Mutational analysis of a minibinder designed against ribonuclease H

Target, ribonuclease H from Parvibaculum lavamentivorans: MSGEDIVEIYTDGACSGNPGPGGWGVLMIYKDREKELCGGEQATTNNRMELMAAIQALEALKRDAHVRIHTDSNYVKDGITKWIHGWKKNGWKNAAKQPVKNAELWRRLEAAISTHQVSWHWVKGHSDHPENDRADALARQGMAPYLPSK

Starting binder, 63 residues: QYMTFEEYKKHPKAYAVFEKFFDGYMKKQGIKLTLKEAVKNPKKLPLIYDILEMYQASPYYNP

Predicted structure:
Amino acid sequence: MSGEDIVEIYTDGACSGNPGPGGWGVLMIYKDREKELCGGEQATTNNRMELMAAIQALEALKRDAHVRIHTDSNYVKDGITKWIHGWKKNGWKNAAKQPVKNAELWRRLEAAISTHQVSWHWVKGHSDHPENDRADALARQGMAPYLPSK
Amino acid sequence: QYMTFEEYKKHPKAYAVFEKFFDGYMKKQGIKLTLKEAVKNPKKLPLIYDILEMYQASPYYNP
């Protein structure tokens, strides 16, 4: 049953300010089962939360899996499809010999990807997709504890 | 040592490189917005910061 057993993963990040309080959200669907994850940070960016959502989703898998990750993040898209190849060859340094921006998260994501069969679905106009809306709500839920009290 | 957007304003050569990246990125997305236009709208500051962070991670980054 290997070819039909895909874990569908929906991710989103949110941030109030930039930098500022942020959250990440994950909805995982496998057959009839669903799992929701979320978390947050006090001082972060939206792009870091988009990365964190993908990382947390993959790290939550208990076994090697065939997964499809849905995200509307162009930051994640460009990093995974274009930039990561050069980063791995260059020791994760930019032209100025400093660590690539957010290198620690990118390395964590690369390591998490390497243990699974990962495909990506890049979402546009995500407000039309119920699962992506749920991931957004989870990201905001994860962010809520870090927002200033009224 | 990555500069903030406010620091970029003090470095015309670096600013021009980021501006080219910003404008090119918007064009690729089919969005009619330039950095010159975006800086005039306070609601666009989060977008500018997001794209600056993207630029700083990209192979186009040139401090």

All structures and effects on binding described here were predicted by computation, not measured.

The target site combined a polar patch (N18, T45, N47), a helical surface rich in aromatic rings (N74, Y75, W83, W87) and a loop spanning N94 to N102. On binder helix 4, D50 and E53 hydrogen-bonded to the polar patch, while M54 and A57 lay against the aromatic surface. Binder Y25 and Q29, on helix 2, bonded to target N74, and both terminal loops of the binder met the target loop. Each mutant was made from, and compared with, the best design so far, termed the working design.

A57F+S58L+P59V, at the end of helix 4 and in the following loop, likely made a far poorer binder than the starting design. The original residues had contacted target Y75, W83 and W87, and the mutant could not be placed reliably. Larger side chains may have crowded this surface, but the three effects were inseparable.

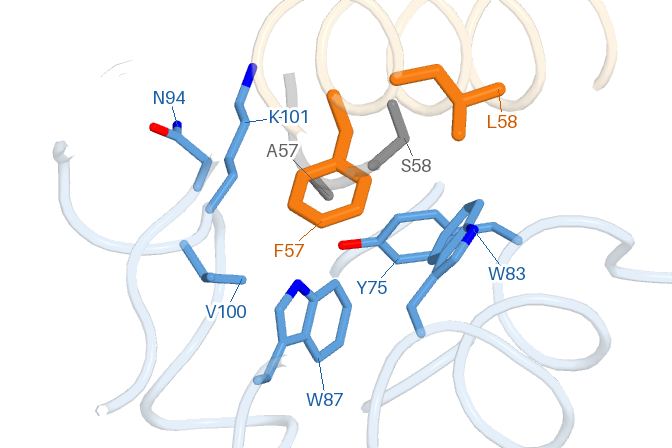
A57F and S58L near target Y75, W83 and W87, with old side chains in gray, new ones in orange and target residues in blue. Here and below, any dashes link polar atoms that lie close in one sampled model; a bond that most other predictions lack is treated as absent in the text.

The Y61G mutant was expected to bind far less tightly than the working design. Binder Y61, in the C-terminal loop, had rested against target N94, and no dependable complex emerged without it. Glycine may have both removed that support and loosened the loop.

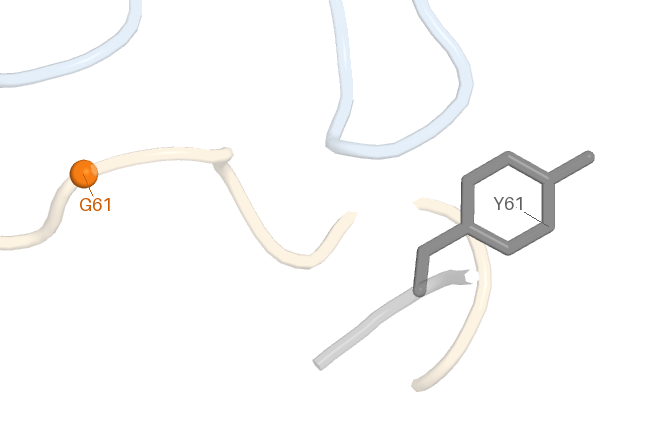
Y61G, with the old binder overlaid on the new pose and no target residue close enough to draw.

Introducing Q29Y+Y49E+D50S into helices 2 and 4 lowered the predicted affinity. Binder Y29 lay against target N74 and hydrogen-bonded to target D78, but E49 and S50 only grazed the polar patch, where Y49 and D50 had both engaged target N18. The binder also shifted, and its Y2 lost hydrogen bonds to target N94, P99 and K101. These losses plausibly outweighed the new contacts.

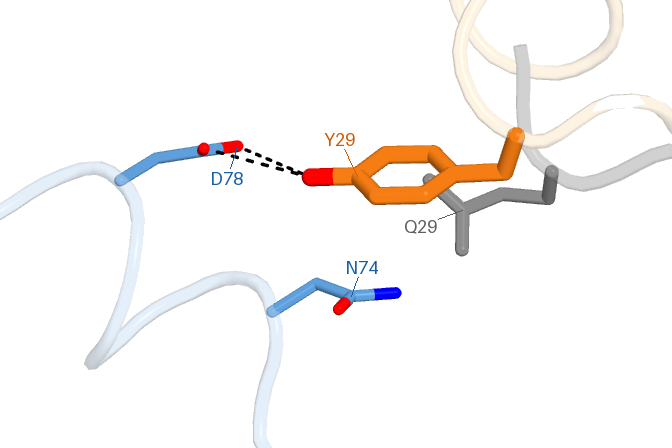
Q29Y with target N74 and D78.

Y2Q+E53T+S58V, modelled with the target, appeared to be a far weaker binder. Binder E53 had hydrogen-bonded to target T45, N47 and N102, whereas the shorter, neutral threonine merely touched target Y75. Binder Q2 kept the bond to target P99 but not those to N94 and K101. Although binder V58 gained a backbone bond to target A95, the pose shifted and contacts with target N74 disappeared.

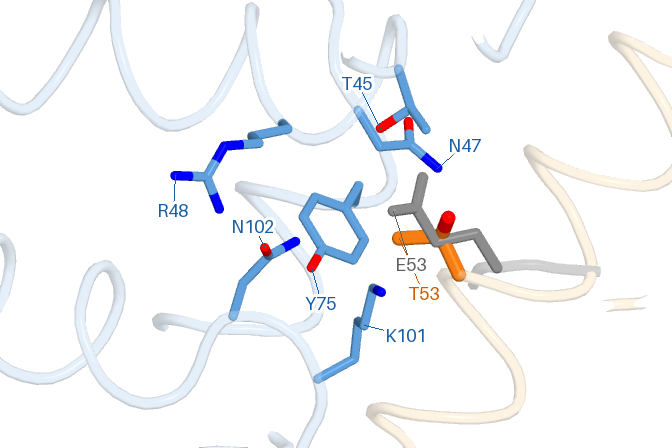
E53T among target T45, N47, Y75, K101 and N102.

The modelled interface of D50E+L52M+Y61G was far worse than that of the working design, with no reliable pose. Binder D50 had bonded to target N18 and N47, while its helix 4 neighbor L52 had no steady contact. Because Y61G alone had already been damaging, the other two mutations could not be judged.

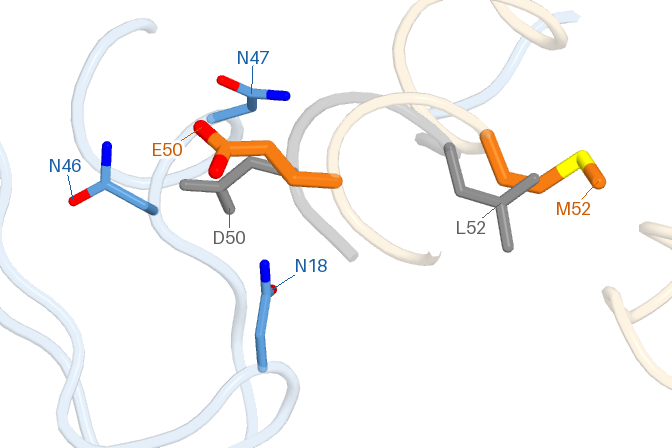
D50E and L52M near target N18, N46 and N47.

Q56E+S58E+Y61G likely made a better binder, and it became the working design. On helix 4, Q56 had simply leaned on target K101. E56 formed a salt bridge with that lysine and used its backbone to bond to target N94 and K101. Binder E58 stayed against target W83 and added a backbone bond to target A95, while binder P59 settled onto target G86 and W87. G61 made little contact, so the gains around the glutamates presumably compensated for the missing ring.

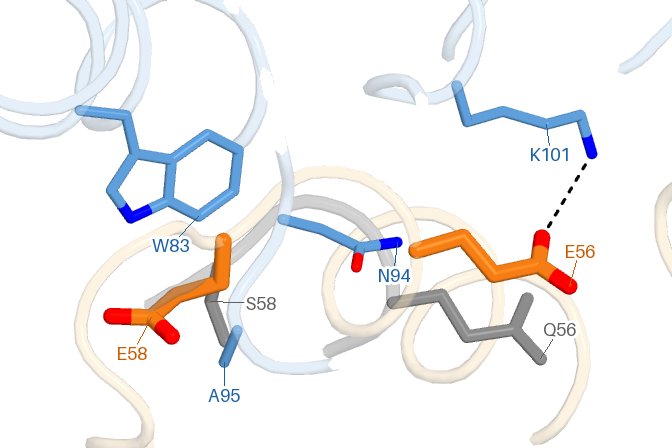
Q56E and S58E with target W83, N94, A95 and K101.

The E53H+E58L+Y60N mutant was predicted to bind far less tightly, and its placement was uncertain. It altered three contact points at once: binder E53 at the polar patch, E58 against target W83, and binder Y60, which had hydrogen-bonded to the backbone of target K82 and G86. Losing two carboxylates near a lysine-rich target loop may have contributed.

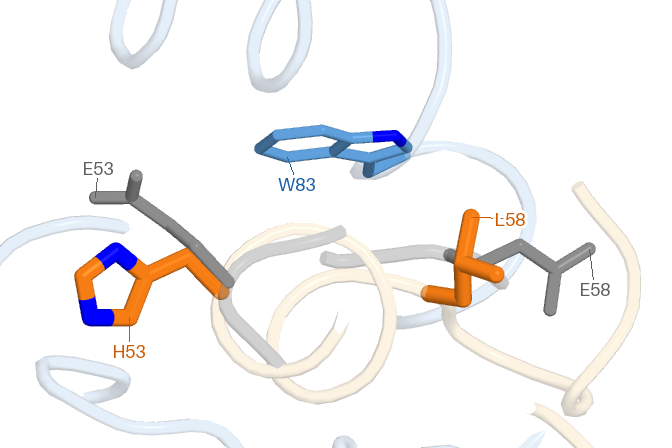
E53H and E58L with target W83, the old binder overlaid on the new pose.

Introducing Y2L+Y49L+Y60L probably lowered the predicted affinity. Each leucine found a partner: L2 met target Q98, L49 met target N18, and L60 moved from target W83 and G86 toward K93 and A95. However, the bonds from binder Y2 and Y60 to the target backbone were lost, as was the contact of binder M54 with target W83. The new contacts seemingly fell short of replacing these.

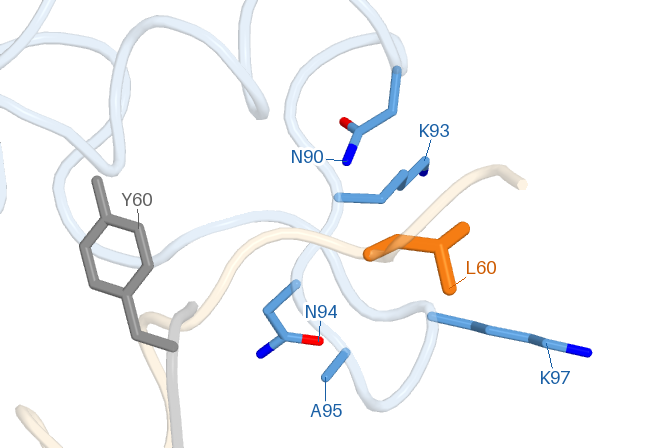
Y60L near target N90, K93, A95 and K97, the old binder overlaid on the new pose.

Y49V+D50Y+E56S, all on helix 4, appeared far weaker in the modelled complex. Binder V49 still touched target P19, but binder Y50 lacked the aspartate's hydrogen bond to target N18. Binder S56 kept the backbone bond to target N94 without the salt bridge to K101. Either polar loss could have mattered.

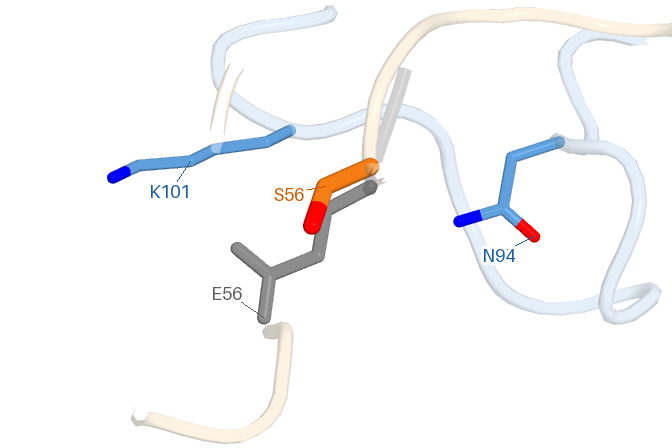
E56S with target N94 and K101.

The computed interface of Y60F was worse than that of the working design. The ring of this loop residue still lay against target W83 and G86, but the hydrogen bonds to the backbone of target K82 and G86 were gone. Since phenylalanine lacks only the hydroxyl, that group was probably useful here.

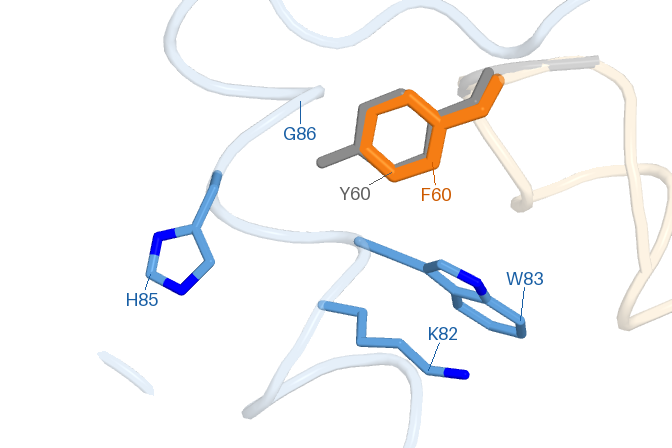
Y60F beside target K82, W83, H85 and G86.

E53Q likely made a far poorer binder, for which no convincing pose was found. Glutamine is similar in size to glutamate and can still hydrogen-bond, but it is neutral. This suggested that the pocket formed by target T45, N47 and N102, beside the positive K101, favored the carboxylate itself, consistent with the threonine and histidine mutants.

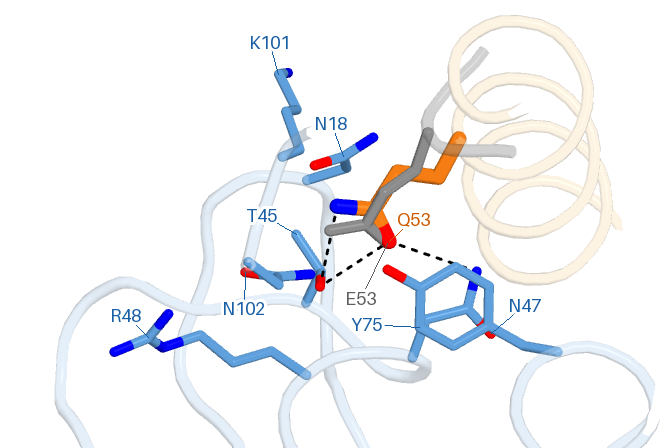
E53Q among target T45, N47, R48, K101 and N102.

The E56R+A57E+Y60Q mutant was expected to bind far less tightly and could not be positioned with confidence. It put a positive charge where binder E56 had paired with target K101, put a carboxylate where A57 had met target W83, and removed the ring of binder Y60. Charge repulsion and poor packing were both plausible causes.

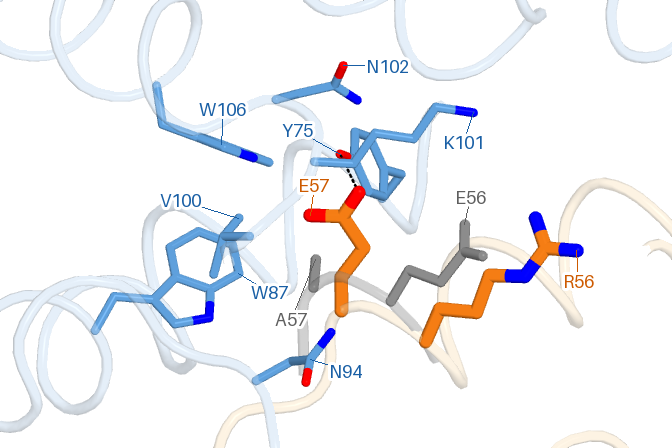
A57E and E56R near target Y75, W87, N94 and K101.

Introducing A16K+V17I+Q29E into helix 2 raised the predicted affinity, and all three mutations were carried forward. Binder Q29 had lost its hydrogen bond to target N74 in the working design, and E29 restored it. Binder Y2 also regained its bond to target N94, and the binder's first two residues engaged target Q98. Positions 16 and 17 made no steady contact before or after, although an indirect contribution remained possible.

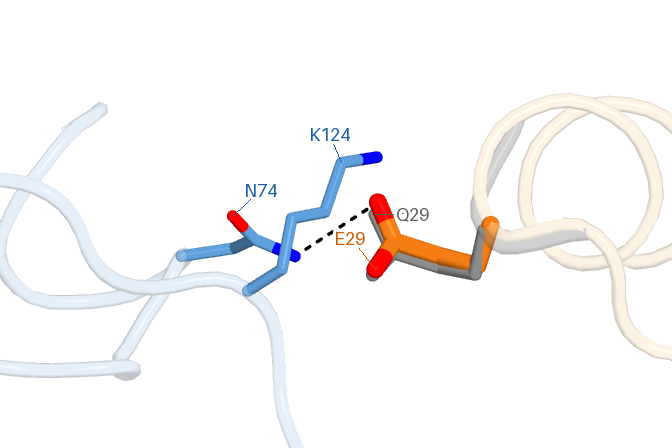
Q29E with target N74 and K124, the old binder overlaid on the new pose.

Y2F, modelled with the target, appeared to be a weaker binder. This N-terminal ring remained against target Q98 and K101 but no longer hydrogen-bonded to target N94 or the P99 backbone. The salt bridge from binder E56 to target K101 was also lost, although binder E53 formed one instead. Again, a tyrosine hydroxyl seemed to supply something the ring alone could not.

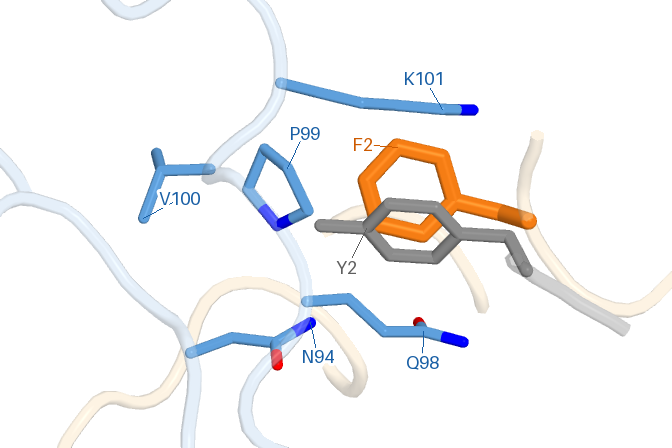
Y2F with target N94, Q98, P99 and K101.

The predicted interface of N62P was better, and this mutant became the working design. Neither residue made steady contact with the target, so the contacts did not explain the gain. Proline restricts the backbone and may have steadied the binder's C-terminal loop.

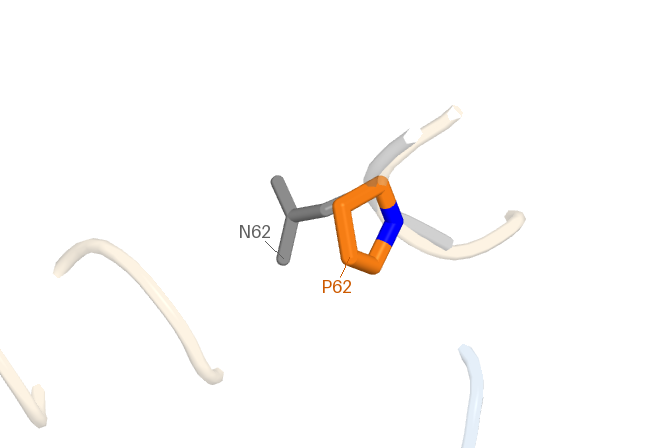
N62P, with no target residue close enough to draw.

A57V likely made a far poorer binder. Valine kept the alanine's contacts with target W83 and W87 and also reached target V100 and K101. Elsewhere, however, binder Y2 lost its bond to target N94, and binder E29 its bond to target N74. The branched side chain may have been too bulky for helix 4 to seat properly, in keeping with the mutants that carried phenylalanine or glutamate here.

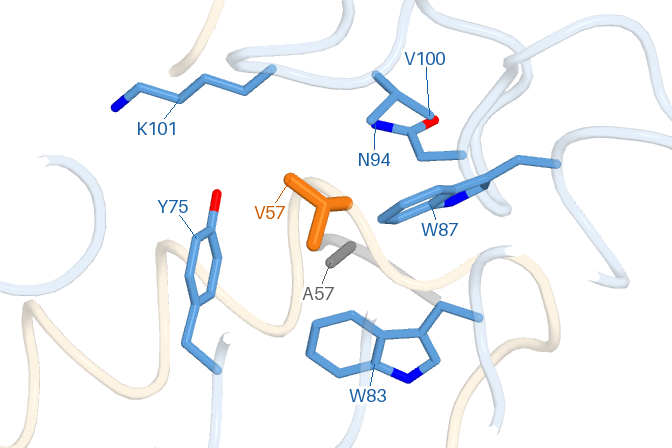
A57V among target W83, W87, V100 and K101.

The Q1N+P46E+P59F mutant was predicted to bind far less tightly. Binder N1 kept the backbone bond to target Q98, and E46, on helix 4, added a bond to target G17. However, binder F59 made no steady contact where proline had fitted against target W83, G86 and W87, and binder E53 lost its hold on target T45. The missing proline packing was a plausible cause, though it was not tested alone.

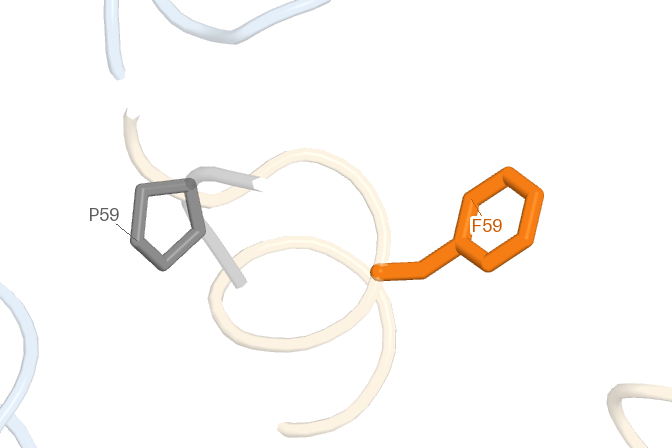
P59F, with the old binder overlaid on the new pose and no target residue close enough to draw.

The best design overall carried A16K+V17I+Q29E+Q56E+S58E+Y61G+N62P. Its interface was modelled with confidence, and it was predicted to bind far better than the starting design.

Final binder: QYMTFEEYKKHPKAYKIFEKFFDGYMKKEGIKLTLKEAVKNPKKLPLIYDILEMYEAEPYGPP

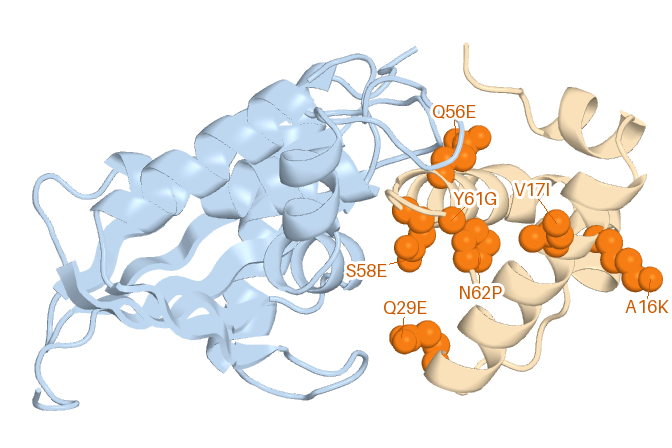
The final complex, with the target in pale blue, the binder in pale orange and side chains that differ from the start as orange spheres.

Overall, the predictions favored a binder with an acidic face on helix 4: E53 at target T45 and N47, E56 opposite target K101, and D50 at target N18. The case was clearest for E53, the only one mutated alone. Against the target's aromatic surface, they favored a small alanine at binder position 57, flanked by the hydrophobic M54, which was never varied, and by E58 and P59, which were varied only in combination. Tyrosine was preferred to phenylalanine at binder positions 2 and 60, although Y60 retained only its packing against target G86 in the final model. Binder Y25 and E29 supplied hydrogen bonds to target N74, and proline was favored at binder position 62 without steady contact. The predictions disfavored neutralizing E53, enlarging A57, removing the hydroxyl of Y2 or Y60, and introducing Y61G without the accompanying glutamates at positions 56 and 58.